Researcher: The target is a putative signal transduction protein with CBS domains, from Catenulispora: MVTVRDVMTEAPKSVLESDNLVHVARVMRDEDVGCVPVVDDTGRLVGMLTDRDLVVEAMAASDDPTLRQAGELMRGDIHSVDADAPVTHVVETMGRQRVRRLPVVAAGKLVGVVGVADLAKNLPTAAVGELMALISKSGHKDKLP

The starting antibody Fv, numbered sequentially along each chain, is: VH: QVQLQESGPGLVKPSETLSLTCTVSGFSVGAYYLHWVRQAPGKGLEWLGVIDQNGKSNYNTPFTSRLTISVDTSKNQFSLKLSSVTAADTAVYYCARETIGYLDHWGQGTLVTVSS VL: EIVLTQSPDFQSVTPKEKVTITCRASQSVGKHLHWYQQKPDQSPKLLIKHASTLLSGIPSRFSGSGSGTDFTLTINSLEAEDAATYYCQQSESLLFTFGQGTKLEIK

Co-folded model of the target and the binder:
């Protein structure tokens, strides 16, 4: 059995609460990702932002992306997993939250990110199968014991 | 039909090694986390350890120096060896399979008595 | 190590009454808490996973609740076949632990 730390992608790209939305968009572009973690000046995970957030909440509101900050736009309902938890906690959390990636924290600080691909490489197939059923929703629960 | 079945000697002498095999059917040992749990007579359940699909094991702290769990994918089996046994190791030994945190199928259990 | 303490250790119960068994964890386990039933001379049987999810084939008189440190297994109308020992188990830690057990007998 392995921990989240053993399977996560370390040193994930993140943005500061004080970074403007232009910087956020550049990080998304350069890393080819649709979402980024938001951290405070001590590295603590404080939020998440998606490319949809930039379009719907900022651009549609005619915000100046050079002035609007990540901390003002970010989602505060953070779903993360602890780096020292069993990796099976990731499966349960991803299924419950219907997400394919989770930020990984240690003592509140962002230390990694874990995605479905990381799990598929490191988990037994039954656990991956249950995760896929939960994510793809919702009629597949009737096939499980 | 999912089944797990423990097998091995029912009597082991003190200071020797207790050795058990769990034979499974209805699933592959490589598809699940696989556990050993024991229960001393009249006592509660005690978790011993787990093995993953790659043969990596985690053991309960009191057993780290004495316990070995291994897997044989060609026979669809996994095994337990507990060295230097004493009367305190007399128990029913169960093998069990984990999905995500819970043990959904258990073997019937096999009693191992440690006695001269 | 996460210690699970069950209450009561033993209970003698009249059929058709409601039974409540508690499990307290020494630190938060979120919802990573599972309940098992063990009848005499049998292996344990999983009843409830993740605090409150009832397994297929388990009678609806069984229910589970709680999160964090305090959990409850409830049998709403006890039947004679429910005489057994009940265990909670946590999977928050890589080191699984079980509660000490709660034995139910029928009066």
């Amino acid at each position: 059995m392995v921990t989240v730390r053993d399977v996560m992608t370390e040193a994930p790209k993140s943005v500061l609460e004080s970074d403007n939305l232009v910087h956020v968009a550049r990080v998304m572009r350069d890393e080819d990702v649709g979402c980024v973690p938001v951290v405070d000046d001590t590295g603590r995970l404080v939020g998440m932002l998606t490319d949809r957030d930039l379009v719907v909440e900022a651009m549609a509101a005619s915000d100046d992306p050079t002035l609007r900050q990540a901390g003002e736009l970010m989602r505060g309902d953070i779903h993360s997993v602890d780096a020292d938890a069993p990796v099976t906690h990731v499966v349960e959390t991803m299924g419950r939250q219907r997400v394919r990636r989770l930020p990984v924290v240690a003592a509140g600080k962002l230390v990694g990110v874990v995605g479905v691909a990381d799990l598929a490489k490191n988990l037994p197939t039954a656990a991956v199968g249950e995760l896929m059923a939960l994510i793809s929703k919702s009629g597949h629960k009737d096939k499980l014991p | 039909q999912v089944q797990l079945q423990e097998s091995g000697p029912g009597l082991v002498k003190p200071s020797e090694t207790l050795s058990l095999t769990c034979t499974v059917s209805g699933f592959s040992v490589g598809a699940y986390y696989l556990h050993w749990v024991r229960q001393a007579p009249g006592k509660g359940l005690e978790w011993l350890g787990v093995i993953d699909q790659n043969g990596k094991s985690n053991y309960n702290t009191p057993f780290t120096s004495r316990l070995t769990i291994s897997v044989d994918t060609s026979k669809n089996q996994f095994s337990l060896k507990l060295s230097s046994v004493t009367a305190a190791d007399t128990a029913v030994y169960y093998c069990a399979r984990e999905t995500i945190g819970y043990l959904d199928h258990w073997g019937q259990g096999t009693l191992v008595t440690v006695s001269s | 190590e996460i210690v699970l303490t069950q209450s009561p250790d033993f209970q003698s119960v009249t059929p058709k009454e409601k039974v409540t068994i508690t499990c307290r964890a020494s630190q938060s386990v979120g919802k990573h808490l599972h309940w098992y039933q063990q009848k005499p001379d049998q292996s344990p049987k999983l009843l409830i996973k993740h605090a409150s999810t009832l397994l297929s084939g388990i009678p609806s008189r069984f229910s589970g609740s709680g999160s964090g440190t305090d959990f409850t297994l409830t049998i709403n109308s006890l039947e004679a076949e429910d005489a057994a020992t009940y265990y909670c188990q946590q999977s928050e830690s890589l080191l699984f632990t079980f509660g000490q057990g709660t034995k139910l007998e029928i009066k």

Modeller: All structures and binding outcomes here are computed predictions, not assay measurements.

Researcher: The first round is light-chain L94R. What happens without the leucine against target Met1, Thr3 and Pro86?

Modeller: The change is predicted to diminish binding sharply. No reliable pose emerges, but a charged arginine probably suits this largely nonpolar patch poorly.

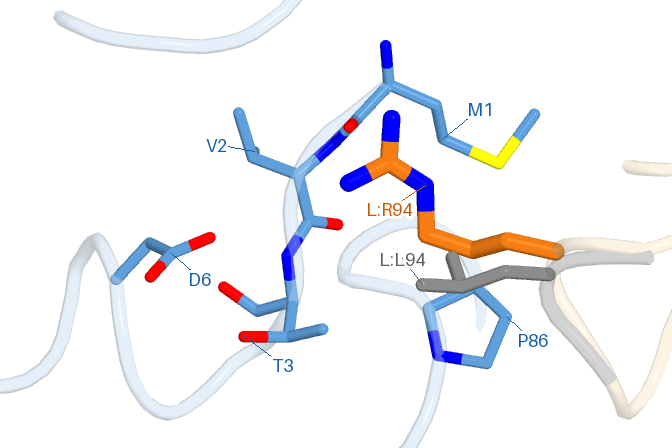
Light-chain L94R overlaid on the earlier pose, with the old side chain gray, the new orange, and target residues including Met1, Thr3 and Pro86 blue. Here and below, any dashes link polar atoms that lie close in one sampled model; some don't hold up in repeat predictions, and the text doesn't count them.

Researcher: And heavy-chain T99L, where threonine rests against target Glu130?

Modeller: That is predicted to boost binding, and it becomes the template for further changes. Leucine also reaches target Ala126, which may outweigh losing heavy-chain Tyr102's hydrogen bond to target Glu130.

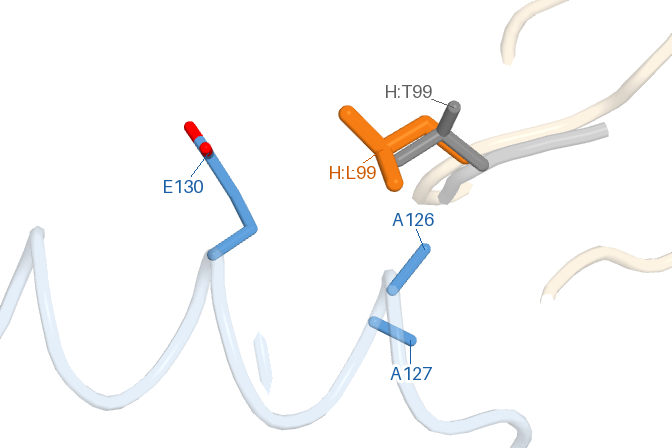
Heavy-chain T99L with target Ala126, Ala127 and Glu130.

Researcher: What about heavy-chain L99V, replacing that leucine on target Ala126 and Glu130?

Modeller: Predicted binding diminishes greatly. Valine seems too short to reach target Ala126, and added hydrogen bonds elsewhere do not compensate.

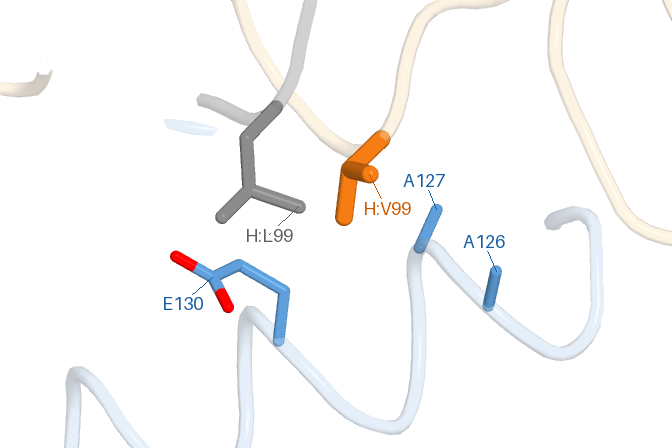
Heavy-chain L99V with target Ala126, Ala127 and Glu130.

Researcher: Light-chain Lys31 has no stable target contact. What does K31N do?

Modeller: It is predicted to boost binding and joins the template. Asparagine hydrogen-bonds to target Glu92, perhaps because its short amide is easier to position than a flexible lysine.

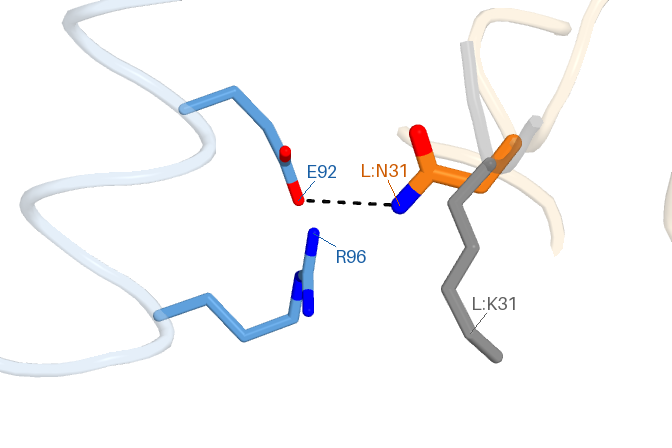
Light-chain K31N with target Glu92 and Arg96.

Researcher: Next is heavy-chain S57D with light-chain S91G. The first serine has no lasting contact, while the second hydrogen-bonds through its backbone to target His89.

Modeller: Together they are predicted to diminish binding severely. With no dependable pose, contacts cannot explain why.

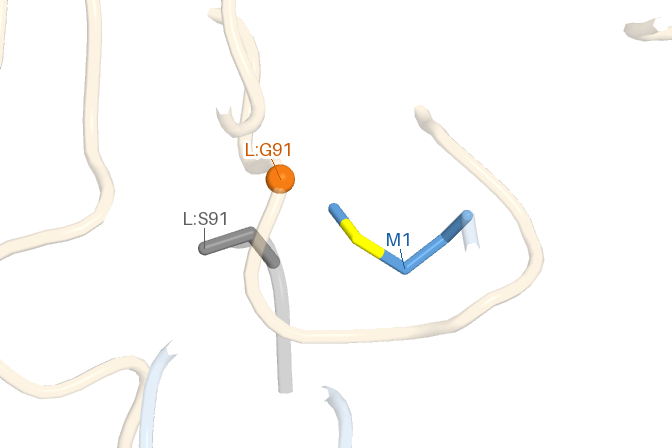
Light-chain S91G in the paired variant, with target Met1.

Researcher: And light-chain S91G alone, at that backbone bond to target His89?

Modeller: It is predicted to diminish binding, though less, suggesting heavy-chain S57D adds to the pair's loss. The backbone bond survives, but glycine may loosen the loop.

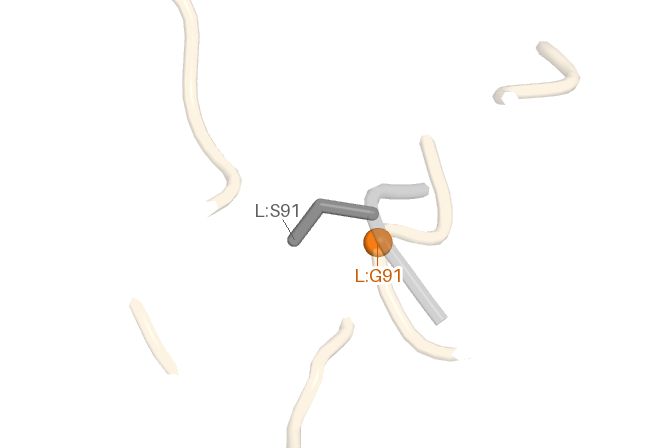
Light-chain S91G, with no target residue near enough to draw.

Researcher: Heavy-chain Ile100 sits against target Thr88, Val91 and Glu130. How does I100Q fare?

Modeller: Expected binding diminishes steeply. No pose is trustworthy, but a polar amide plausibly makes a poor substitute for hydrocarbon beside target Val91.

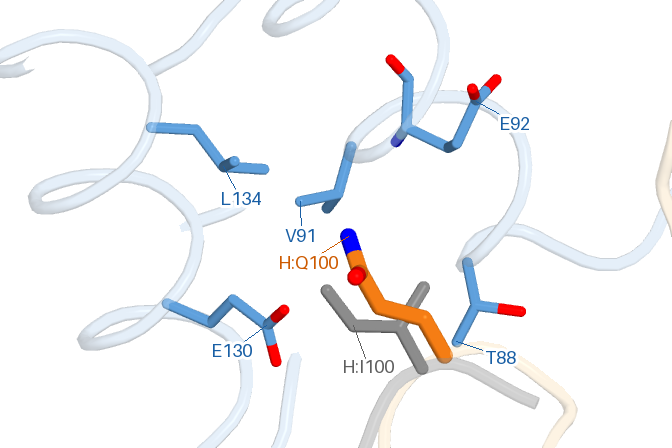
Heavy-chain I100Q with target Thr88, Val91, Glu92, Glu130 and Leu134.

Researcher: What of light-chain H32T? The histidine touches target His89 and Glu92, hydrogen-bonding to the former.

Modeller: This is predicted to diminish binding. Threonine still touches target His89 but loses the hydrogen bond and the glutamate contact, probably for lack of reach. Light-chain Ser91 also loses its bond to target His89, although light-chain Glu92 gains one.

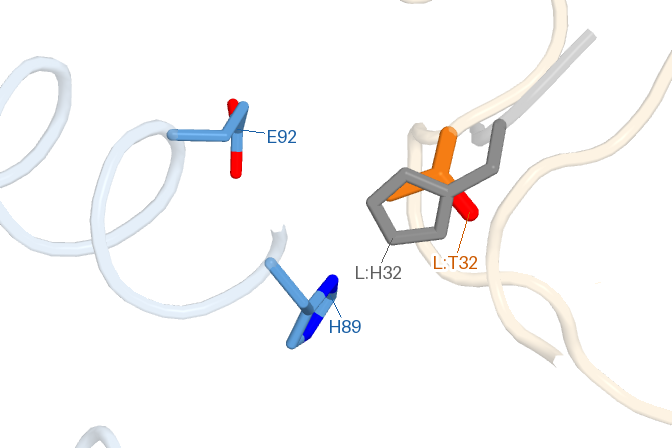
Light-chain H32T with target His89 and Glu92.

Researcher: Then comes heavy-chain Y33L/N58S. The tyrosine lies against target Met1, Thr88 and Pro124, and the asparagine against that same methionine.

Modeller: The pair is predicted to diminish binding. Leucine loses target Thr88, and serine only grazes target Met1. Both smaller residues likely cover less surface, but their effects cannot be separated.

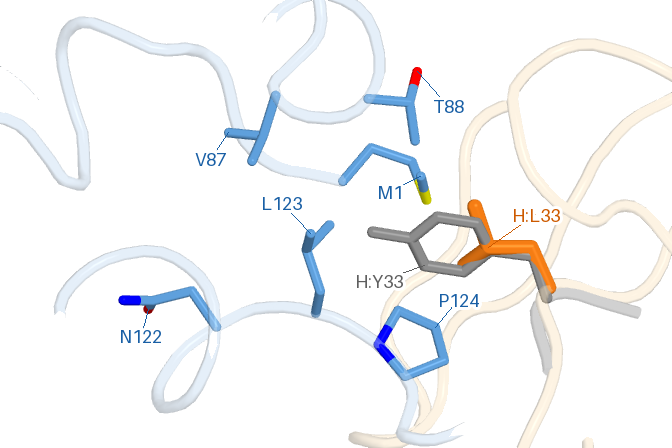
Heavy-chain Y33L with target residues including Met1, Thr88 and Pro124.

Researcher: How about light-chain G30D/S91Y? The glycine has no stable contact, and the serine has its backbone bond to target His89.

Modeller: These are predicted to boost binding, and both enter the template. Tyrosine keeps the bond and settles against target Thr88 and His89, while aspartate finds no regular partner. The ring's packing may outweigh contacts lost elsewhere, though neither change is tested alone.

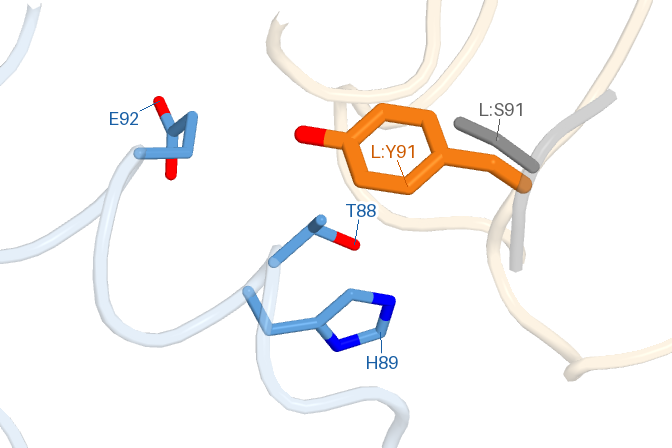
Light-chain S91Y with target Thr88, His89 and Glu92.

Researcher: Heavy-chain Lys56 only brushes target Met1. What follows from K56V?

Modeller: Modelled binding diminishes. Valine is just as marginal there, and light-chain Leu94 loses contact with target Met1. The local contacts offer no clear explanation.

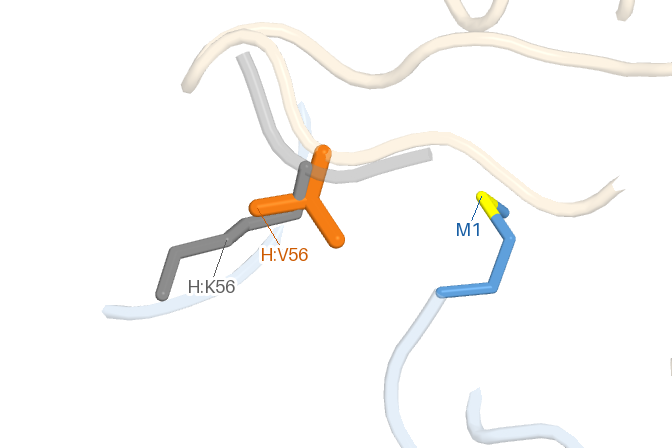
Heavy-chain K56V with target Met1.

Researcher: And heavy-chain Y102P, where tyrosine now just skims target Glu130?

Modeller: It is predicted to diminish binding greatly. Proline makes no lasting contact, and light-chain Tyr91 loses target Thr88. Proline's constrained backbone may reshape heavy-chain CDR3 and disturb its neighbours.

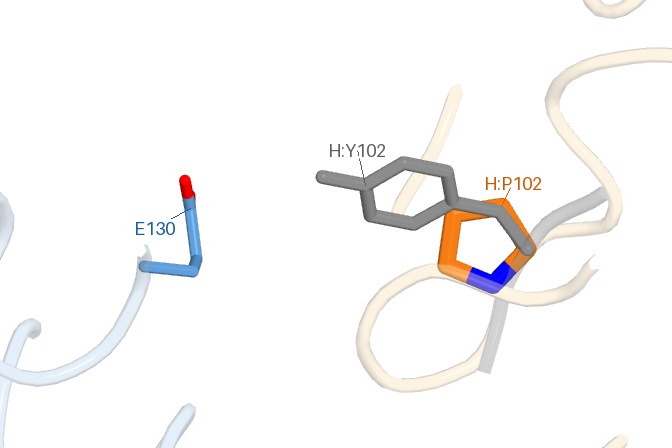
Heavy-chain Y102P with target Glu130.

Researcher: What about heavy-chain Y33L/I100N? The tyrosine contacts target Met1, Thr88 and Pro124, and the isoleucine now meets target Val91, Glu92 and Glu130.

Modeller: Binding is predicted to diminish sharply. Leucine retains only target Pro124, while asparagine touches target Val91 and Ala127 and hydrogen-bonds to target Glu130. That glutamate also gains a salt bridge to light-chain Lys49, but polar gains apparently cannot replace the lost packing. Neither change can be blamed alone.

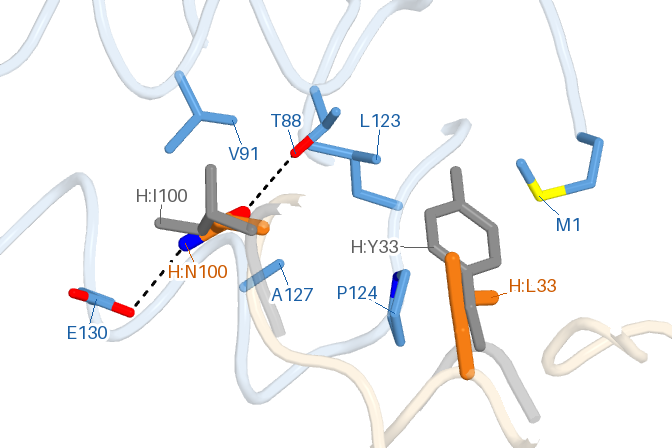
Heavy-chain Y33L/I100N with target residues including Met1, Val91, Pro124 and Glu130.

Researcher: Heavy-chain Gln53 touches target Pro124 and hydrogen-bonds to the backbone of target Asn122. What does Q53N do?

Modeller: The change is predicted to diminish binding. Asparagine keeps the proline contact but loses the hydrogen bond, presumably because it is one methylene shorter.

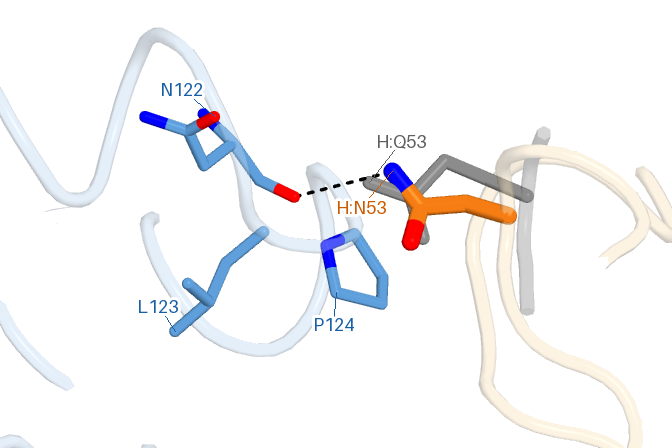
Heavy-chain Q53N with target Asn122, Leu123 and Pro124.

Researcher: Which design ranks highest overall?

Modeller: The template carrying heavy-chain T99L and light-chain G30D/K31N/S91Y, which together are predicted to boost binding greatly over the start: VH: QVQLQESGPGLVKPSETLSLTCTVSGFSVGAYYLHWVRQAPGKGLEWLGVIDQNGKSNYNTPFTSRLTISVDTSKNQFSLKLSSVTAADTAVYYCARELIGYLDHWGQGTLVTVSS VL: EIVLTQSPDFQSVTPKEKVTITCRASQSVDNHLHWYQQKPDQSPKLLIKHASTLLSGIPSRFSGSGSGTDFTLTINSLEAEDAATYYCQQYESLLFTFGQGTKLEIK

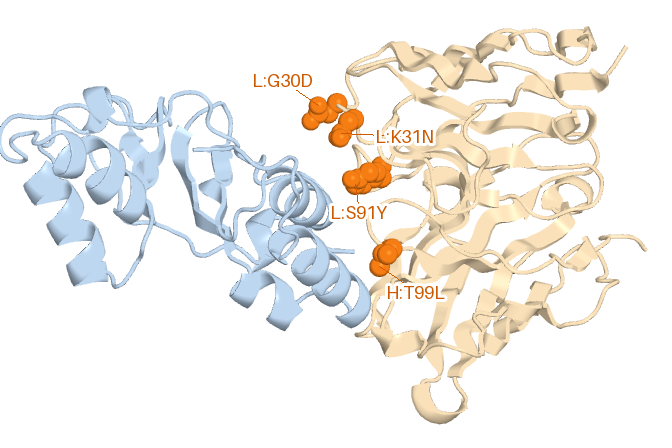
The final complex, with the target pale blue, the binder pale orange and side chains differing from the start as orange spheres.

Researcher: So what does this target want from a binder?

Modeller: The predictions favor substantial nonpolar and aromatic side chains against its helices and nearby loops. On the heavy chain, that means Leu99 against target Ala126 and Glu130, Ile100 against target Val91, and Tyr33 across target Met1, Thr88 and Pro124. On the light chain, it means Leu94 by target Met1 and Pro86, and probably Tyr91 on target Thr88 and His89.

They also favor hydrogen-bonding groups of suitable length: light-chain Asn31 for target Glu92, light-chain His32 for target His89, and heavy-chain Gln53 for the backbone of target Asn122. They disfavor shortening these contact residues, or trading packing for polar groups at heavy-chain position 100 or light-chain position 94. Glycine at light-chain 91, valine at heavy-chain 56 and proline at heavy-chain 102 also fare worse, even though the side chains they replace make little direct contact.